Mutating a nanobody against release factor glutamine methyltransferase

The target is release factor glutamine methyltransferase from Gammaproteobacteria: MIKSIDFAQLYRQHLARSGRLFKTPDDWDRKAASMRTSVLDSPYRTDFVRRVQCAADDTVLDVGCGPGTIGLALAPQVRQVYGLDYSQGMLDALLQNAKELRLDNVQPVLASWDDDWSAVPVCDIAVVSRASIVADMADALDKLNRHARKKVYLTQLVGGRFDSREIAELLGREDRSFPDHMYIINLLYQRNIHPTLDYIESPSRLAGSASLEQLTEKVRASFGELSAEEQEKLTAWYQRDPAYAQQGGEPTRWAFMSWTPPAHQSAG

The starting binder is a 116-residue nanobody: QLQLVESGGGLVQAGGSLRLSCTASGSVAMMGWFRQGPGKEREFVAVIYFKYDETYYVDSVKGRFTISRDNAKNTLYLQMNSLKSEDTAVYYCAALGPSQFDYGYWGKGTRVTVSS

Predicted starting complex, target first:
């Protein structure tokens, strides 16, 4: 039953309907310049890094590295970090941050998930932190398995949305989620790979309100203008449990998956 | 840079048909159609994945719209049948180039107006 399901096709269908494939590299390049200094400390980063098991002589491939959130934290502990990203702006920020941290074992790799990875370094460890939105997840997993000798660590947003799933359902808004970790687990299962699954939690994007008015402002920032009916629903939701609403409802939850790749079997 | 040129929009009576076209100036990995109705967000309509020869549609157009392509002309089509007033929108062609990124290239849009 489950092994007869084409999860790769279902993933592509789900992702196509989300619209996530059509963002440009230039949009990410502009964002990288503004995010450079905010990457260095977060509970998410700390939690991810403490779960990565590495040795001093290991090499690390940081796939979708951004400005170096995970790769730069690992760099003092390992021989070499390769930061892979499709955005030159992110790679520029990576190198500037490495320079400011006095790290000399960080190299950039300009590539996308869809590129031929024959020139991408094969490392001991691959990490994929919040960078697993791809057109072809089956191909991406095969690339990871060929480019990591010891371990892959990957996160995917539970529920496939950065806004609040709970609030979107409350308001009756259309589901624009991208495919989440369940597709990845099943694709790995079909490859006879059984990942360890755990979770990293962080405060909701809607957290930190002290009143309905502050929560409403945060909801409008994520969902746009609210109709009178939608505002009534939000008000009722807030009043049922103001403390829960002030925390933004459910926390943001990242599935943290790790596995040992199968032995490298073929050249290209 | 990859450019997309759309055509085929216009005014049509409910129940009628239109065929939209979009020509890409270079190689693409996949193409699709999106639309934005009055006061609404841009929404997915249909996409074709070239590698898998797979097509996907939003439920509201399934059975009425057909996406297809002509590889020799590098052209995407959207055949829209049994048009309804809720199909009124600006229709955008979108494509991902050979070096895939999270966002692709967008045409300027072609307006479709369905009158009752």
């Amino acid at each position: 039953m489950i092994k007869s399901i084409d999860f790769a096709q279902l993933y592509r269908q789900h992702l196509a309907r989300s619209g996530r494939l059509f963002k440009t590299p230039d949009d990410w390049d502009r964002k990288a310049a503004s995010m450079r200094t905010s990457v260095l400390d977060s509970p998410y980063r700390t939690d991810f890094v403490r779960r990565v098991q590495c040795a001093a002589d290991d090499t690390v491939l940081d796939v979708g590295c951004g400005p170096g959130t995970i790769g730069l934290a690992l760099a003092p502990q390992v021989r070499q970090v390769y930061g892979l990203d499709y955005s030159q702006g992110m790679l520029d920020a990576l190198l500037q941050n490495a320079k400011e941290l006095r790290l000399d074992n960080v190299q950039p790799v300009l590539a996308s998930w869809d590129d031929d990875w024959s020139a991408v370094p094969v490392c001991d460890i691959a990490v994929v932190s919040r960078a697993s939105i791809v057109a072809d997840m089956a191909d991406a997993l095969d690339k990871l398995n060929r480019h990591a000798r010891k371990k892959v660590y990957l996160t995917q947003l539970v529920g496939g949305r950065f806004d609040s799933r709970e609030i979107a359902e409350l308001l009756g808004r259309e589901d624009r989620s991208f495919p989440d970790h369940m597709y990845i687990i099943n694709l790995l299962y079909q490859r006879n790979i059984h990942p360890t699954l755990d979770y990293i939690e962080s405060p909701s994007r809607l957290a930190g309100s002290a009143s309905l008015e502050q929560l409403t402002e945060k909801v409008r920032a994520s969902f746009g203008e609210l109709s009178a009916e939608e505002q009534e629903k939000l008000t009722a939701w807030y009043q049922r449990d103001p403390a829960y609403a002030q925390q933004g409802g459910e926390p943001t939850r990242w599935a943290f998956m790790s596995w040992t790749p199968p032995a490298h079997q073929s050249a290209g | 840079q990859l450019q997309l040129v759309e055509s085929g929009g216009g005014l049509v009576q409910a129940g009628g048909s239109l065929r939209l076209s979009c020509t890409a100036s270079g190689s693409v990995a996949m193409m699709g159609w999106f639309r934005q109705g009055p006061g609404k967000e841009r929404e997915f309509v249909a996409v074709i994945y070239f590698k898998y020869d797979e097509t996907y549609y939003v439920d509201s157009v399934k059975g009425r719209f057909t996406i297809s392509r002509d590889n020799a002309k590098n052209t995407l089509y959207l055949q829209m049948n049994s048009l309804k007033s809720e199909d009124t929108a600006v229709y955008y062609c979108a494509a991902l180039g050979p070096s895939q990124f999270d966002y692709g290239y967008w045409g300027k849009g072609t307006r479709v107006t369905v009158s009752s």

Residues are numbered sequentially along each chain, not by an antibody scheme. All structures and binding outcomes here are computer predictions, not measurements.

The site includes a target helix bearing Gln9, Arg12, Gln13, Ala16 and Arg17, the following loop from Gly19 to Thr24, and other loops carrying Tyr86 and Asp136. Each variant is made from, and compared with, the working design, meaning the best binder so far.

1. Q100D+Y103R changes binder Gln100, which grazes target Ser112, and Tyr103, which rests on target Thr24. With this pair included, the binder is predicted to track the working design closely, and neither mutation is kept. Asp100 hydrogen-bonds to the backbone of target Ser132 and Ile133, while Arg103 only brushes target Trp28. A gain at one position may offset a loss at the other.

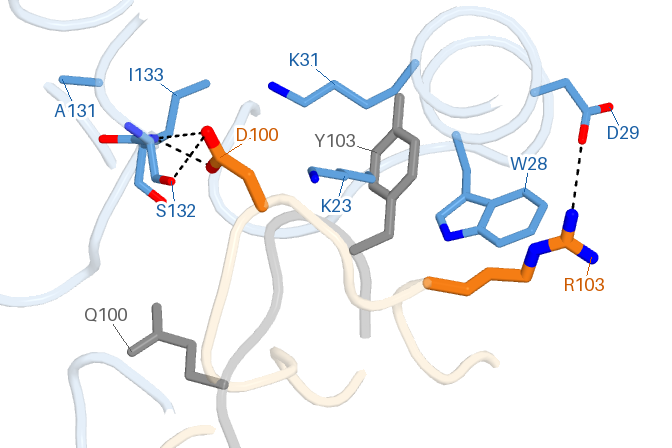
Q100D+Y103R near target Trp28, Ser132 and Ile133, with the old binder laid onto the new pose, old side chains gray, new ones orange and target residues blue. Dashes in these pictures mark polar contacts in a single prediction; a bond that most other predictions lack is treated as absent in the text.

2. E54S+Y56A shortens binder Glu54, which touches target Gln9 and forms a salt bridge with Arg12, and binder Tyr56, which lies against target Gln13 and Ala16. The pair renders the binder less potent in prediction and is dropped. No reliable pose emerges, but lost contact with the helix is a likely cause.

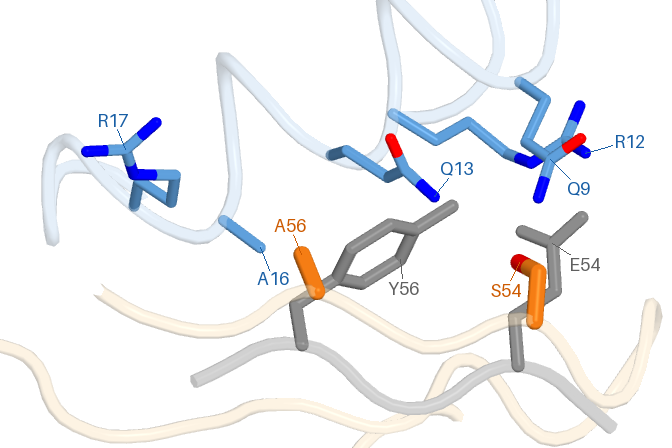
E54S+Y56A beside target Gln9, Arg12, Gln13 and Ala16.

3. S99D+Y103F puts a charge at binder Ser99, which has no stable target contact, and removes the hydroxyl from Tyr103, next to target Thr24. The computed verdict is worsened binding, so the working design stands. The variant cannot be placed with confidence, and either mutation could be responsible.

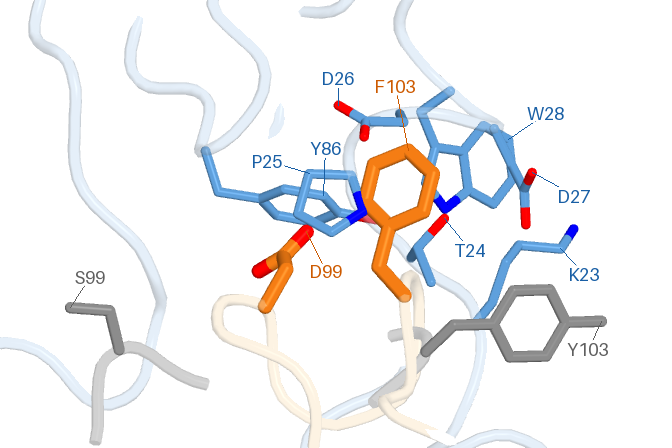
S99D+Y103F laid onto the earlier design's pose, near target Thr24, Trp28 and Tyr86.

4. E54Y+L96W enlarges binder Glu54, the partner of target Arg12, and binder Leu96, which sits against target Phe22. For predicted binding the pair is harmful, and it is discarded. The bound geometry is uncertain. Tyrosine cannot preserve the salt bridge, and tryptophan may crowd Phe22.

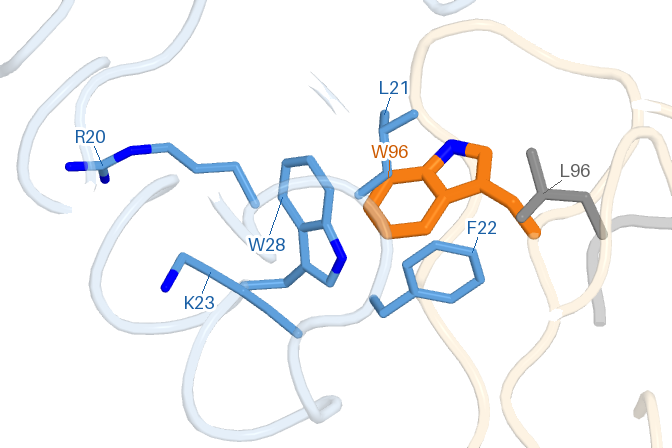
L96W beside target Leu21, Phe22 and Lys23.

5. Q100D alone replaces the binder glutamine that skims target Ser112. With this mutation, the binder is expected to match the working design, which stays unchanged. Asp100 makes only glancing contact with target Gly64 and Ser129 to Ser132, and binder Asp59 loses its salt bridge to target Arg17. The hydrogen bonds of variant 1 do not recur, suggesting that aspartate finds no firm hold here.

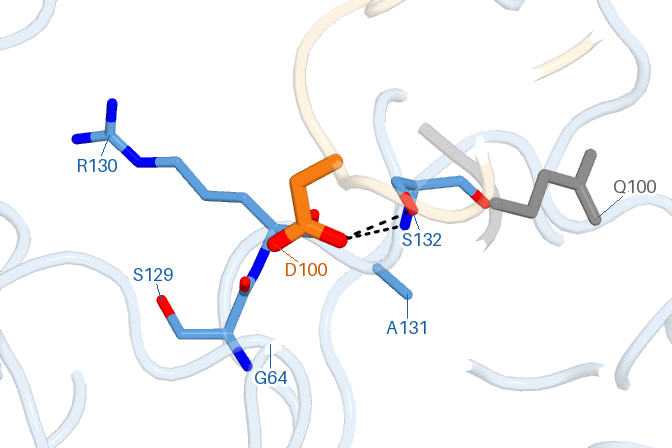
Q100D near target Gly64 and Ser129 to Ser132, with the old binder laid onto the new pose.

6. Y49F removes the hydroxyl from binder Tyr49, which leans on target Arg12 and hydrogen-bonds to its backbone. The mutation leaves predicted potency about equal and is not adopted. Phe49 contacts target Arg12 and Ala16. Binder Gln1 and Tyr56 gain contacts with target Asp26 and Gln9, respectively, while the Asp59 salt bridge again disappears. The ring may matter more than the hydroxyl, or the new contacts may compensate.

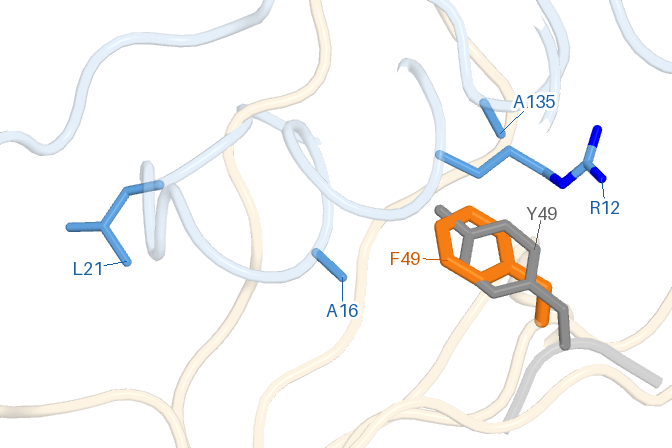
Y49F among target Arg12, Ala16, Leu21 and Ala135.

7. Y103E exchanges the binder ring that rests on target Thr24 for an acid. The predicted verdict is weaker binding, and tyrosine stays. No dependable pose is available, but repulsion from nearby target Asp26 and Asp27 is plausible and would fit the tolerance of arginine in variant 1.

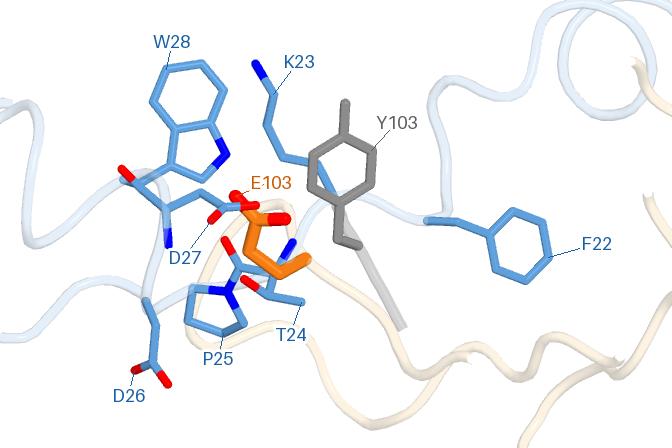
Y103E laid onto the earlier design's pose, near target Thr24, Asp26 and Asp27.

8. Y52S trims binder Tyr52, which lies against target Arg12 and Asp136 and hydrogen-bonds to the latter. The mutation harms modelled binding and is set aside. Its pose is unresolved. Serine is probably too small to cover these residues, although this variant cannot separate loss of the ring from loss of the hydrogen bond.

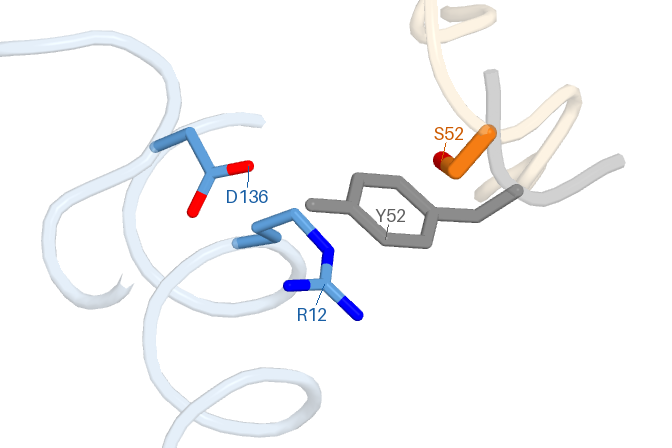
Y52S beside target Arg12 and Asp136.

9. K51V+G104A alters binder Lys51, salt-bridged to target Asp136, and binder Gly104, which lightly touches target Phe22, Lys23 and Thr24. Carrying both, the binder is predicted to underperform the working design, so neither is retained. Loss of the charge pair is a reasonable explanation, but without a trustworthy pose or separate variants, a cost from alanine remains possible.

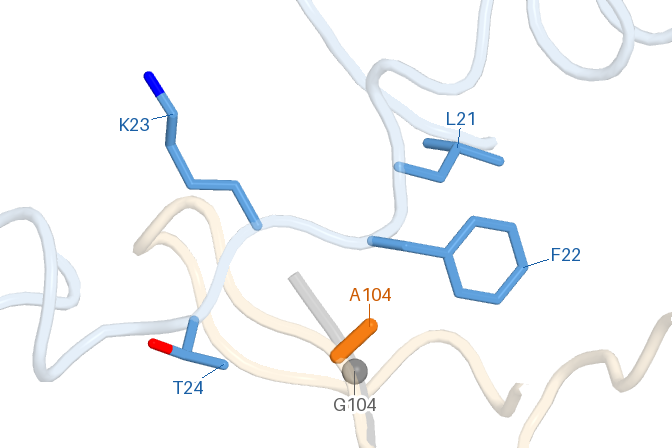
G104A laid onto the earlier design's pose, beside target Leu21 to Thr24.

10. Y56R+Y103S replaces two binder rings, Tyr56 on target Gln13 and Ala16, and Tyr103 on target Thr24. The pair is expected to make the binder less potent and is rejected. Its contacts cannot be assigned reliably. Lost aromatic packing may contribute, as may a positive charge close to target Arg12 and Arg17.

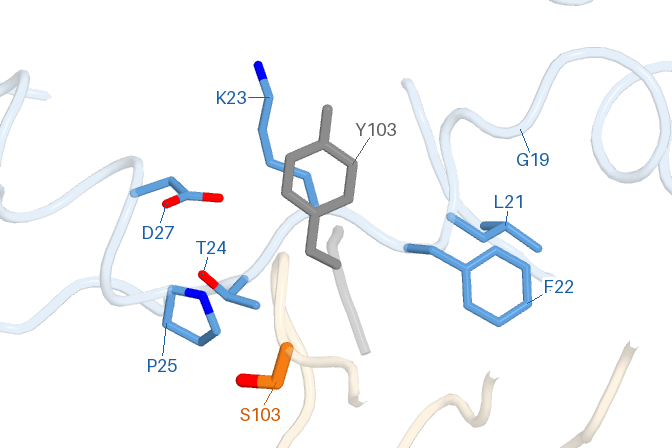
Y103S laid onto the earlier design's pose, near target Lys23, Thr24 and Pro25.

11. F101L+G104S changes binder Phe101, which contacts target Tyr86, and binder Gly104, at the edge of target Phe22 to Thr24. The computed verdict is improved binding, and this variant becomes the working design. Leu101 keeps the Tyr86 contact, while Ser104 fits against target Phe22 and Lys23 and hydrogen-bonds to the Lys23 backbone. A small polar side chain appears to suit this exposed loop backbone, though leucine may share the credit.

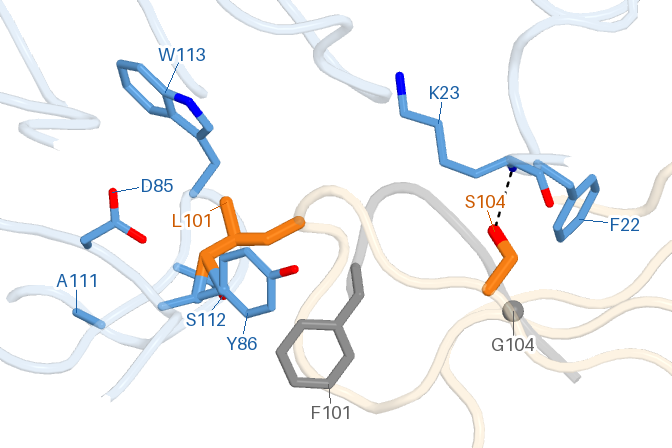
F101L+G104S with target Phe22, Lys23 and Tyr86.

12. Y52F takes the hydroxyl from binder Tyr52, which contacts target Arg12 and hydrogen-bonds to Asp136. For predicted binding this is beneficial, and it is carried forward. Phe52 still lies against both residues, without the hydrogen bond. Taken with Y52S, this suggests that the ring is the useful part. The hydroxyl may cost more to strip of water than its bond repays.

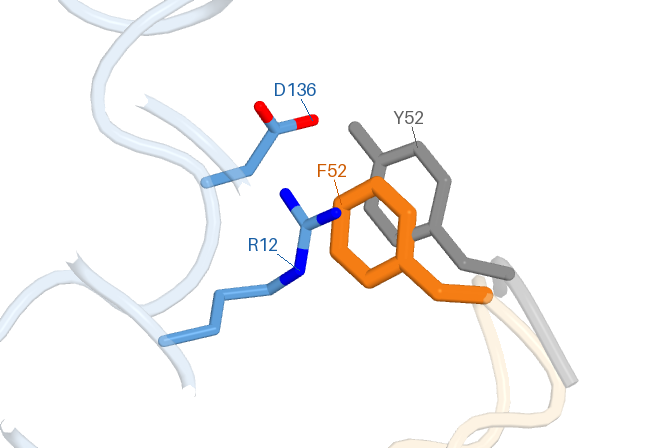
Y52F beside target Arg12 and Asp136.

13. G97R adds a long, charged side chain at binder Gly97, which has no lasting contact with the target. With it, the binder is predicted to outbind the working design, and the mutation is kept. Arg97 finds no stable partner either, so direct contact does not explain the gain. However, binder Ser99 gains hydrogen bonds to target Asp114 and Asp115, and binder Tyr49 reaches target Ala16. Replacing a flexible glycine may settle the binder loop into a more suitable shape.

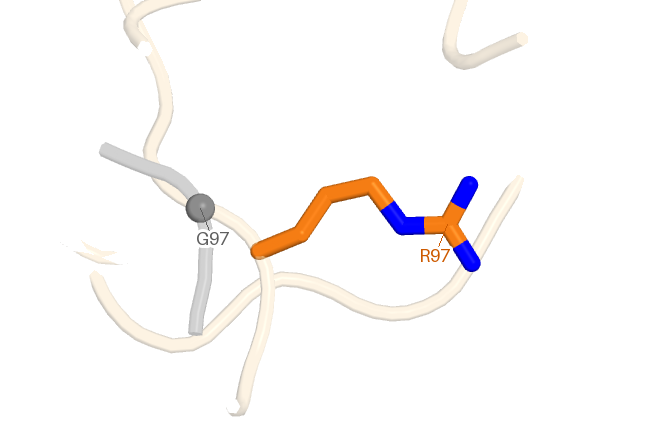
G97R, with no target residue close enough to be drawn.

14. M30I+P98R changes binder Met30, which rests on target Leu21, and binder Pro98, which just reaches target Asp114. The pair renders the binder more potent in prediction and joins the working design. Ile30 contacts both target Leu21 and Phe22, and Arg98 lies against target Tyr86. Binder Ser99 adds hydrogen bonds to target Asp114 and Ala135, and binder Gln100 adds one to target Ser132. Meanwhile, binder Tyr49, Ser99 and Leu101 lose contacts with target Ala16, Asp115 and Asp114, respectively. Fuller hydrophobic packing and a loop freed from proline could both contribute.

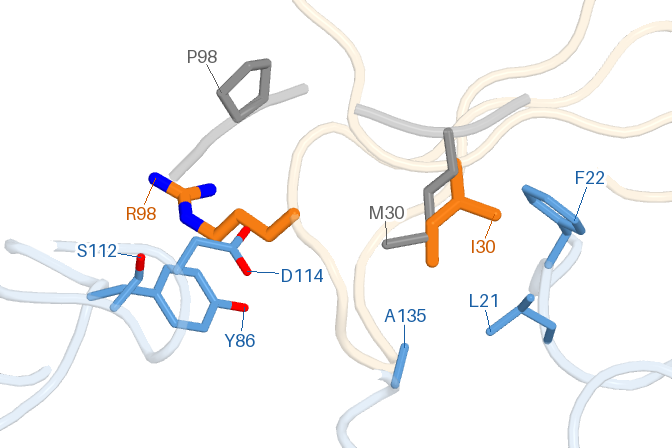
M30I+P98R with target Leu21, Phe22, Tyr86 and Asp114.

The best design overall carries M30I+Y52F+G97R+P98R+F101L+G104S. It has a confidently modelled interface and is predicted to bind far better than the starting nanobody.

Its sequence is: QLQLVESGGGLVQAGGSLRLSCTASGSVAIMGWFRQGPGKEREFVAVIYFKFDETYYVDSVKGRFTISRDNAKNTLYLQMNSLKSEDTAVYYCAALRRSQLDYSYWGKGTRVTVSS

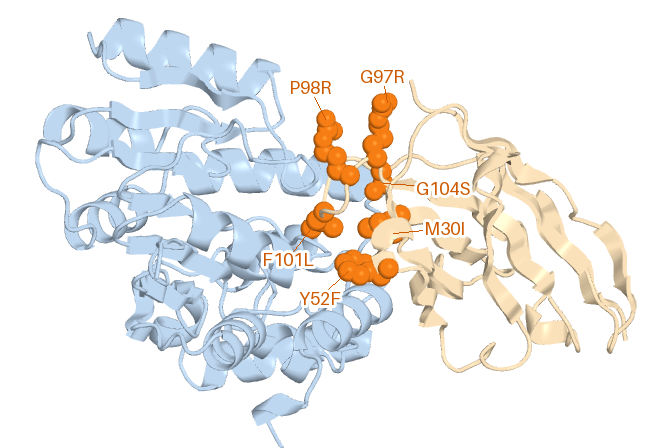
The whole final complex, with the target pale blue, the binder pale orange and side chains that differ from the start as orange spheres.

Against this target, the predictions favor a hydrophobic cradle for target Leu21 and Phe22, built from binder residues including Ile30, Phe34, Leu96 and Trp106, with a small hydrogen-bonding serine at 104 for the target Lys23 backbone. Along the helix they favor aromatic rings at binder positions 49, 52 and 56, with phenylalanine preferred at 52. Complementary charges flank these rings: binder Glu54 meets target Arg12, and binder Lys51 meets target Asp136 and Asp139. The favored binder loop carries arginines at 97 and 98, polar residues at 99 and 100, and leucine at 101, and it engages target Tyr86, Asp114 and Ser132 to Ala135.

The predictions disfavor serine at binder position 52 and glutamate at 103. Less certainly, because the evidence comes from paired mutations, they also argue against removing the charges at 51 and 54, losing the ring at 56, or enlarging Leu96.